Student: The target is a DUF86 domain-containing protein from Actinomycetes: MNDRDERSLREIVRLCDDGARLAGRGHEWYVSDDLNTPGLAAESIIIKIGENVARLSDETTAVSPQVPWSSIKRMRDRLAHHYEATDYDAVWATISIDLPRVRAEIAPLLPESPNG

The starting nanobody, numbered sequentially, is: QVQLVESGGGLVQVGGSLRLSCVVSGSLGFLDNFGWYRQAPGKRREMVADISAGYPTKYAGSVKGRFTISRDNAKKTSYLQMNNVKPEDTGVYYCRLDRPTDYWGQGTQVTVSS

Predicted structure:
């Protein structure tokens, strides 16, 4: 794993942790804001994760085939291009369920890094 | 471990409707992709419908306009609504979950009679 891929993976872990903190405030809070600030923040986190995934070499992604690399990139493309109205329930499911699983698969690839 | 349980198969008359269900054990996230496949006797398993994150739903040409795939994450379930069924729709229908390791159900038989 080259240094660039390591930096990208560390950024993905950090962004997953940001998503977990956002999700930790609860779904009731997430849907209650009339400016949709939580939804926009979660969306930005997912887009940034997808950008970092897109920069990874095939060698690096092959080490963890359980991570849905291509689905993450496709989600980023959809959100960034605004081809359809964003489904903020799907955004919530991503940050609250998918990202913790992604983090758990990626963190062991990194040398002696804090979990969290 | 992930297990998939299909249900809703059975006998249906030509032009009728049937709804198949696939329930997932364990957690289900948005990035987990569902597909429905079918296999007629003596033929290869073929894709019928796919619901994948970030993409429009996809259908085999032979079922487009007649079948609808959907998902309910709260119930951890994918549905295949089969309308206006034809004899060629007869076969065993399989649910697929791509996580991204593929998980398959055991299948549910659909038989279309005239």
């Amino acid at each position: 794993m080259n240094d660039r891929d390591e930096r990208s993976l560390r950024e993905i872990v950090r962004l997953c942790d940001d998503g977990a903190r956002l999700a930790g405030r609860g779904h009731e809070w997430y849907v209650s804001d009339d400016l949709n600030t939580p939804g926009l923040a979660a969306e930005s986190i997912i887009i940034k994760i997808g950008e970092n995934v897109a920069r990874l070499s095939d060698e690096t992604t092959a080490v963890s085939p359980q991570v849905p690399w291509s689905s993450i990139k496709r989600m980023r493309d959809r959100l960034a291009h605004h081809y359809e109205a964003t489904d903020y329930d799907a955004v919530w499911a991503t940050i609250s369920i998918d990202l913790p699983r992604v983090r758990a698969e990626i963190a062991p690839l990194l040398p002696e890094s804090p979990n969290g | 471990q992930v297990q998939l349980v299909e249900s809703g198969g059975g006998l249906v008359q030509v032009g009728g409707s049937l709804r198949l269900s696939c329930v997932v054990s364990g957690s289900l996230g948005f990035l987990d992709n569902f597909g429905w496949y079918r296999q007629a006797p003596g033929k290869r398993r073929e894709m019928v419908a796919d619901i994948s994150a970030g993409y429009p739903t996809k259908y085999a040409g032979s079922v487009k306009g007649r079948f609808t795939i959907s998902r309910d994450n709260a119930k951890k379930t994918s549905y295949l609504q089969m309308n206006n069924v034809k004899p060629e729709d007869t076969g065993v229908y399989y649910c697929r979950l791509d996580r991204p390791t593929d998980y398959w159900g055991q299948g549910t038989q659909v038989t279309v009679s005239s």

All structures and binding effects here are computed predictions, not laboratory measurements.

In the first trial, would F30R with P100K be expected to raise or lower binding?

Tutor: Lower it, most likely. The binder's F30, in CDR1, rests against target M75 and A90, while its P100, in CDR3, meets target Q66, V67 and P68. The variant has no reliable pose. Charges may suit these largely nonpolar patches poorly, but neither mutation can be blamed alone.

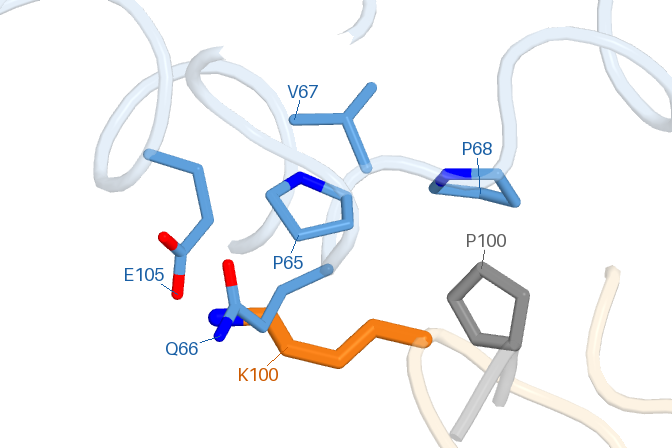
P100K overlaid on the earlier pose near target Q66, V67 and P68, with the old side chain gray, the new orange and the target's residues blue. Here and below, any dashes link polar atoms that lie close in one sampled model; the text counts only contacts that most of the models share.

Student: Is predicted binding lost with L28K?

Tutor: Yes, it declines. The binder's L28, in CDR1, only grazes target I97, and lysine leaves the pose uncertain. So light a contact explains little.

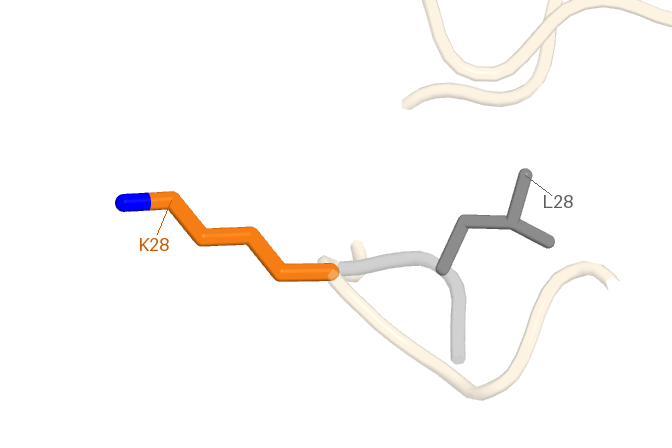
L28K overlaid on the earlier pose, with no target residue close enough to draw.

Student: Does G29R with Y55T reduce the modelled hold on the target?

Tutor: Yes, the predicted hold is reduced, and no convincing pose emerges. The binder's G29 brushes target I97 and D98, and its Y55, in CDR2, leans on target R74. Arginine might crowd CDR1, or threonine might be too short to replace the ring.

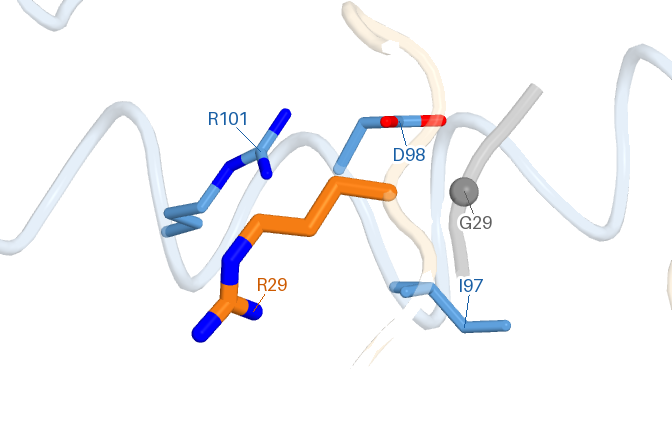
G29R overlaid on the earlier pose beside target I97, D98 and R101.

Student: What does P100W do to predicted affinity?

Tutor: Reduces it. Proline's contacts with target Q66, V67 and P68 give way to an uncertain pose. Tryptophan may be too bulky here.

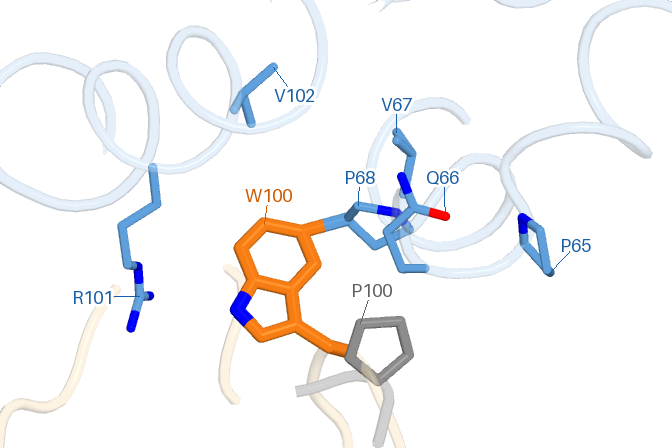
P100W near target Q66, V67, P68 and R101.

Student: Would G54L be expected to raise or lower binding?

Tutor: Raise it, most likely, so it becomes the running best. The CDR2 glycine scarcely reaches target R74 and R78. Leucine settles against target S71, and the binder's A53 gains a backbone hydrogen bond to target R78. The added side chain probably fills empty space along the helix.

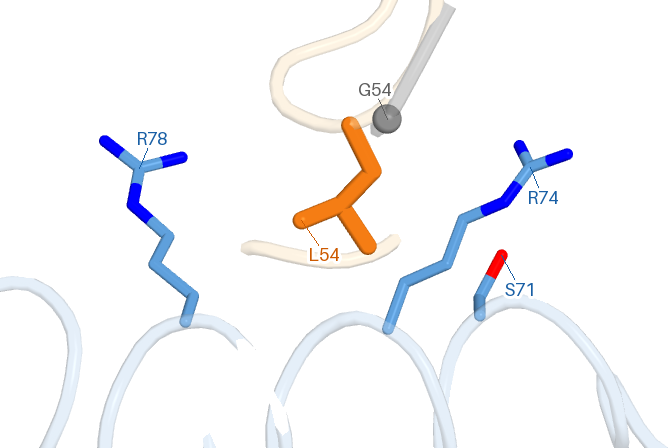
G54L near target S71, R74 and R78, with the old binder overlaid on the new pose.

Student: Is predicted binding lost with G29R and F30Y?

Tutor: Yes, it falls sharply, with no dependable pose. The binder's G29 lies near target I97, D98 and R101, and its F30 contacts target M75 and A90. Either arginine's bulk or tyrosine's hydroxyl could be unwelcome.

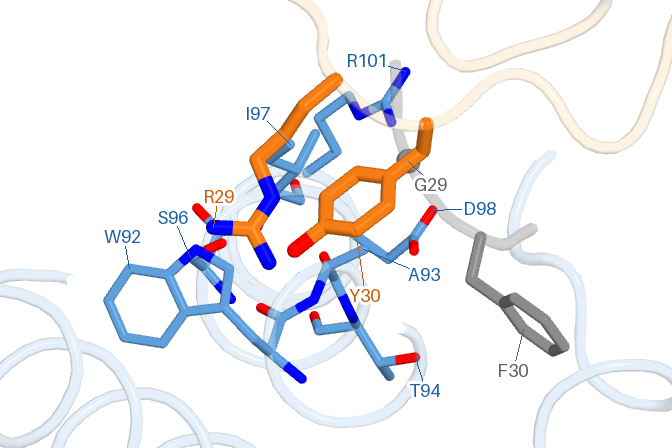
G29R and F30Y overlaid on the earlier pose near target A93, T94, I97 and D98.

Student: Does R99Y with P100V reduce the modelled hold?

Tutor: No, the predicted hold is about the same, so the running best stays. The binder's R99 sits against the like-charged target R101, whereas tyrosine meets target P68. P100 by now just skims target Q66, while valine reaches target P68, R101 and E105. These contacts look favorable, yet bring no clear gain.

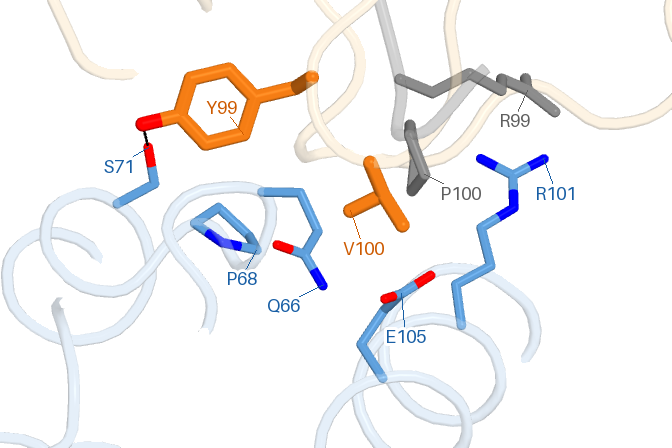
R99Y and P100V near target P68, R101 and E105.

Student: What does R99Y with P100F do to predicted affinity?

Tutor: Raises it, and both are carried forward. Tyrosine again trades the charge repulsion for contact with target P68. Phenylalanine covers target P68, R101, V102 and E105, and the binder's L54 adds contacts with target R74 and R78. Only position 100 differs from the previous trial, so the ring probably fills this patch better than valine, though it may need Y99 alongside.

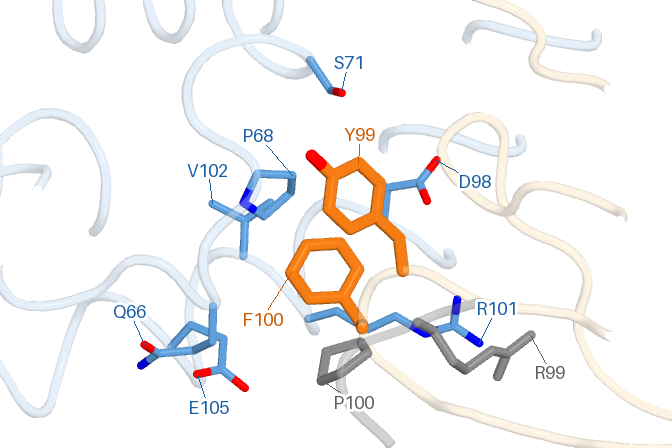
R99Y and P100F near target P68, R101, V102 and E105.

Student: Relative to the running best, would L28V be expected to raise or lower binding?

Tutor: Raise it, most likely, and it is kept. Leucine grazes target A93 and I97, valine only I97. Elsewhere, the binder's L31 gains contact with target P68 and its Y99 a hydrogen bond to target D98, while some contacts vanish, including its D32 salt bridge to target R101. The benefit may come indirectly, from CDR1 resettling.

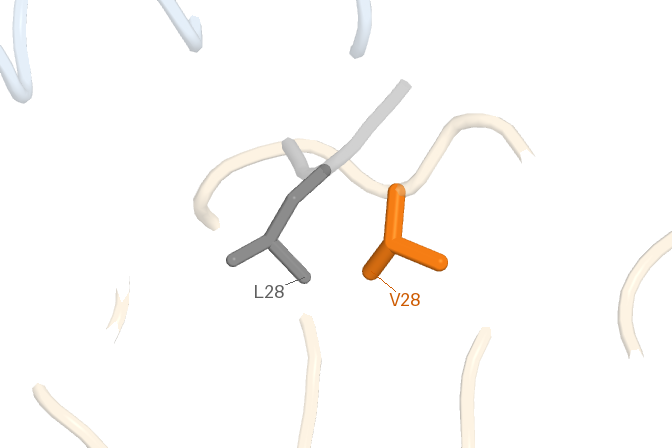
L28V, with no target residue close enough to draw.

Student: Is predicted binding lost with S52D?

Tutor: Yes, it drops steeply, and the pose becomes unreliable. The binder's S52, in CDR2, has no consistent target contact, so the interface offers no direct explanation.

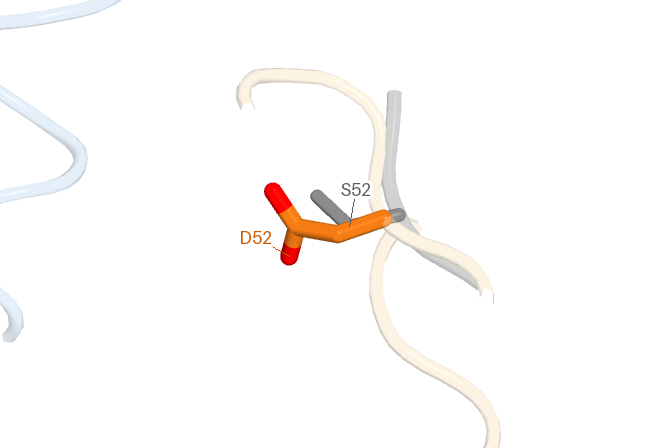
S52D overlaid on the earlier pose, with no target residue close enough to draw.

Student: Does P56V reduce the modelled hold?

Tutor: Yes, the predicted hold is much reduced, with no trustworthy pose. The binder's P56 makes no lasting target contact, but proline restricts the backbone and may keep CDR2 in shape.

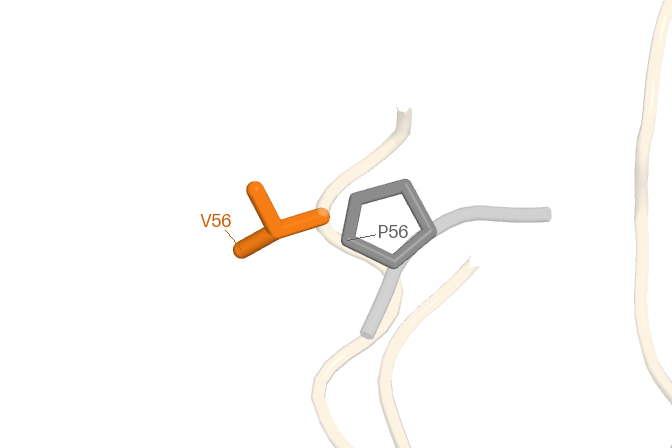
P56V, with no target residue near enough to show.

Student: What does L31S with F100L do to predicted affinity?

Tutor: Reduces it greatly, leaving the pose in doubt. The binder's L31 contacts target P68 and D98, and its F100 spans target V67, P68, R101, V102 and E105. Both mutations remove nonpolar surface around P68, a plausible cause, though their effects can't be separated.

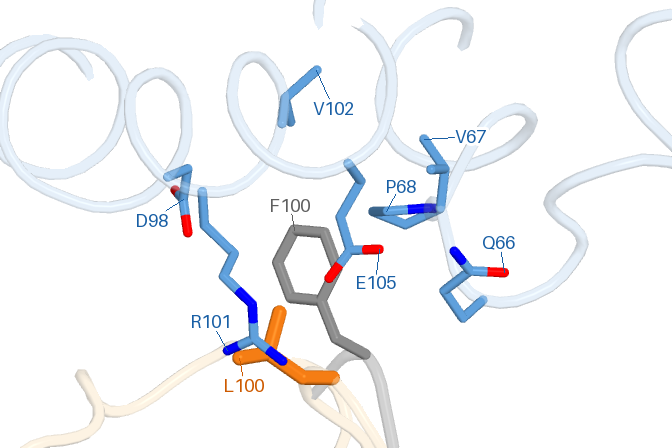
F100L overlaid on the earlier pose near target V67, P68, R101, V102 and E105.

Student: Would F30L be expected to raise or lower binding?

Tutor: Most likely lower it by a lot. Phenylalanine fits against target M75 and A90, with its backbone hydrogen-bonded to target D98, while leucine yields no reliable pose. Being nonpolar seems insufficient here; the ring's size and shape probably matter.

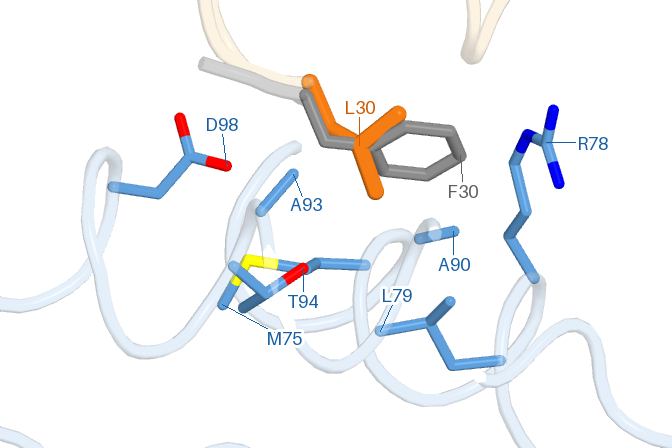
F30L near target M75, A90, T94 and D98.

Student: Is predicted binding lost with F34I and Y55E?

Tutor: No, it's gained, and both join the running best. Binder position 34 has no regular target contact before or after. Y55 lies against target S71 and R74 and hydrogen-bonds to S71's backbone. Glutamate keeps that bond and the R74 contact, adding hydrogen bonds to target S70 and S71 and a salt bridge to R74. The binder's L54 swaps a backbone bond to target R74 for contact with target R78. Charge pairing is a plausible reason, but F34I may contribute.

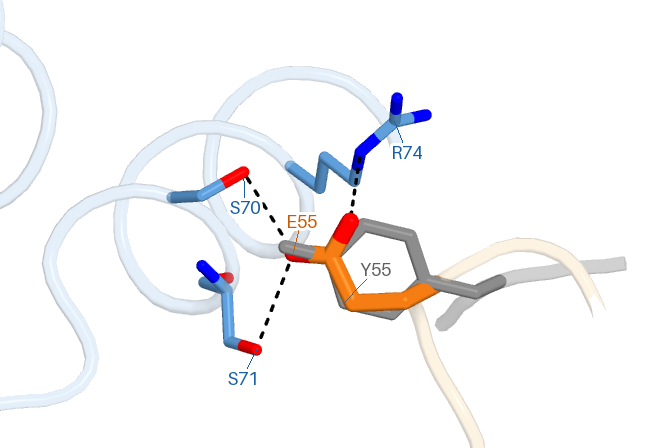
Y55E beside target S70, S71 and R74.

Student: On this running best, does P56V reduce the modelled hold?

Tutor: Yes, the predicted hold is much reduced. Valine presses on target R74, which proline hardly reaches, and CDR1 gains contacts. But the binder loses A53's hydrogen bond to target R78, L54's contact with target S71 and E55's bond to target S70. That fits the idea that proline positions its neighbors.

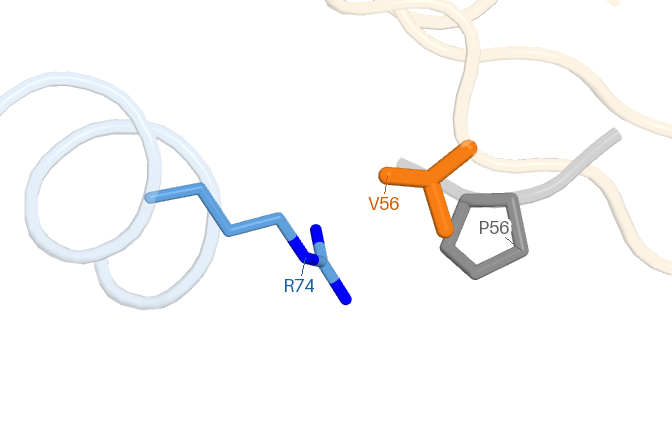
P56V beside target R74.

Student: What does D32Y do to predicted affinity?

Tutor: Reduces it sharply, with no credible pose. The binder's D32, in CDR1, no longer has a steady partner on the target, so contacts don't explain the loss.

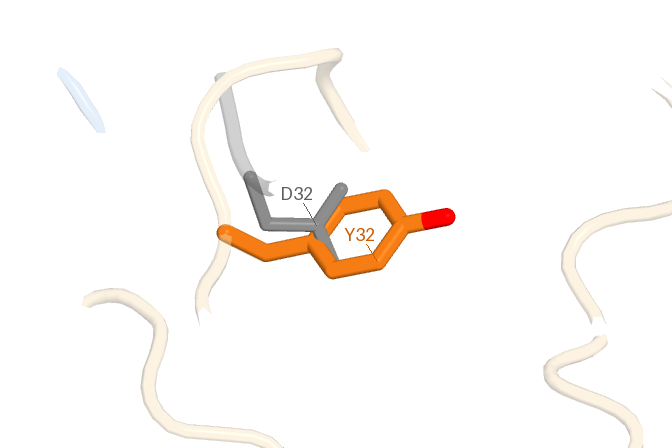
D32Y, with no target residue close enough to draw.

Student: Would P56V with K58N be expected to raise or lower binding?

Tutor: Most likely lower it considerably, and the pose is uncertain. The binder's P56 skims target R74, and its K58 makes no consistent contact. P56V alone already does poorly, and K58N doesn't rescue it.

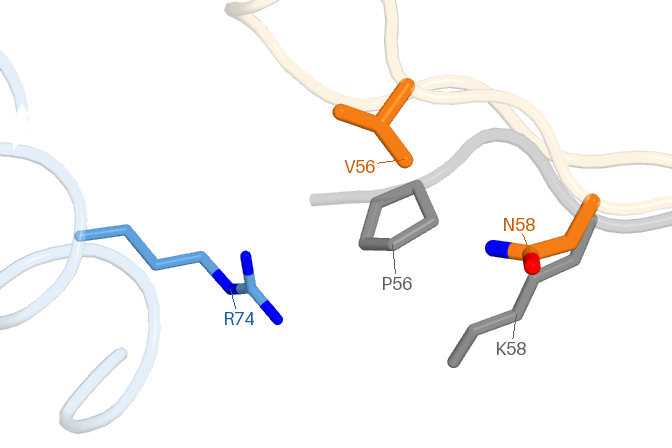
P56V and K58N overlaid on the earlier pose near target R74.

Student: Is predicted binding lost with E55R and Y99L?

Tutor: Yes, it declines steeply. Arginine gives up glutamate's hydrogen bonds and salt bridge, and puts a positive charge beside target R74. Leucine touches target P68 but lacks tyrosine's hydrogen bond to target D98 and its contact with target R101. Either mutation could account for the drop.

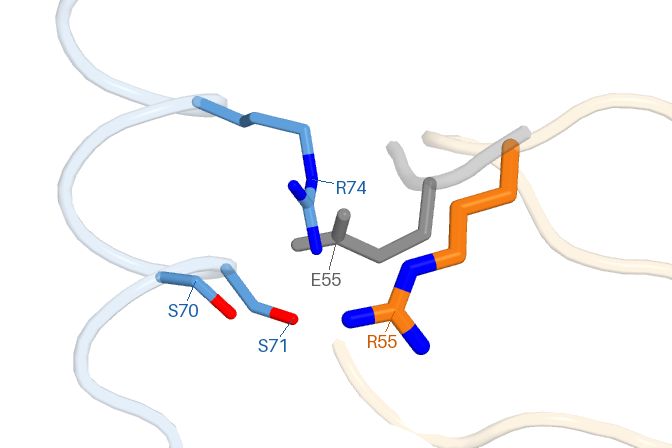
E55R near target S70, S71 and R74.

Student: Which design is best overall?

Tutor: The one carrying L28V, F34I, G54L, Y55E, R99Y and P100F. It has a confidently modelled interface and is predicted to bind far better than the start: QVQLVESGGGLVQVGGSLRLSCVVSGSVGFLDNIGWYRQAPGKRREMVADISALEPTKYAGSVKGRFTISRDNAKKTSYLQMNNVKPEDTGVYYCRLDYFTDYWGQGTQVTVSS

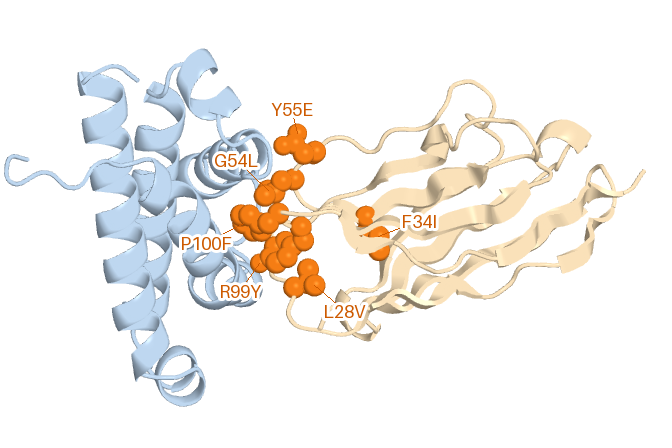
The whole final complex, with the target pale blue, the binder pale orange and side chains that differ from the start as orange spheres.

Student: What does this target want from a binder?

Tutor: The predictions favor contact from all three loops. In CDR1, they favor phenylalanine at 30 against target M75 and A90, and leucine at 31 against target P68, with both backbones hydrogen-bonded to target D98. In CDR2, they favor A53's backbone bond to target R78, leucine at 54 along the helix from target S71 to R78, and glutamate at 55 facing target S70, S71 and R74. In CDR3, they favor tyrosine at 99 by target D98 and R101, and phenylalanine at 100 between target P68 and V102. The evidence for positions 31, 55 and 99 comes from paired mutations.

They argue against positive charge beside target R74 or R101, tryptophan at binder position 100, and replacing the binder's F30. Away from the main contacts, they favor valine at 28 and keeping the binder's D32, S52 and P56, where the replacements tried are all predicted to cost a great deal.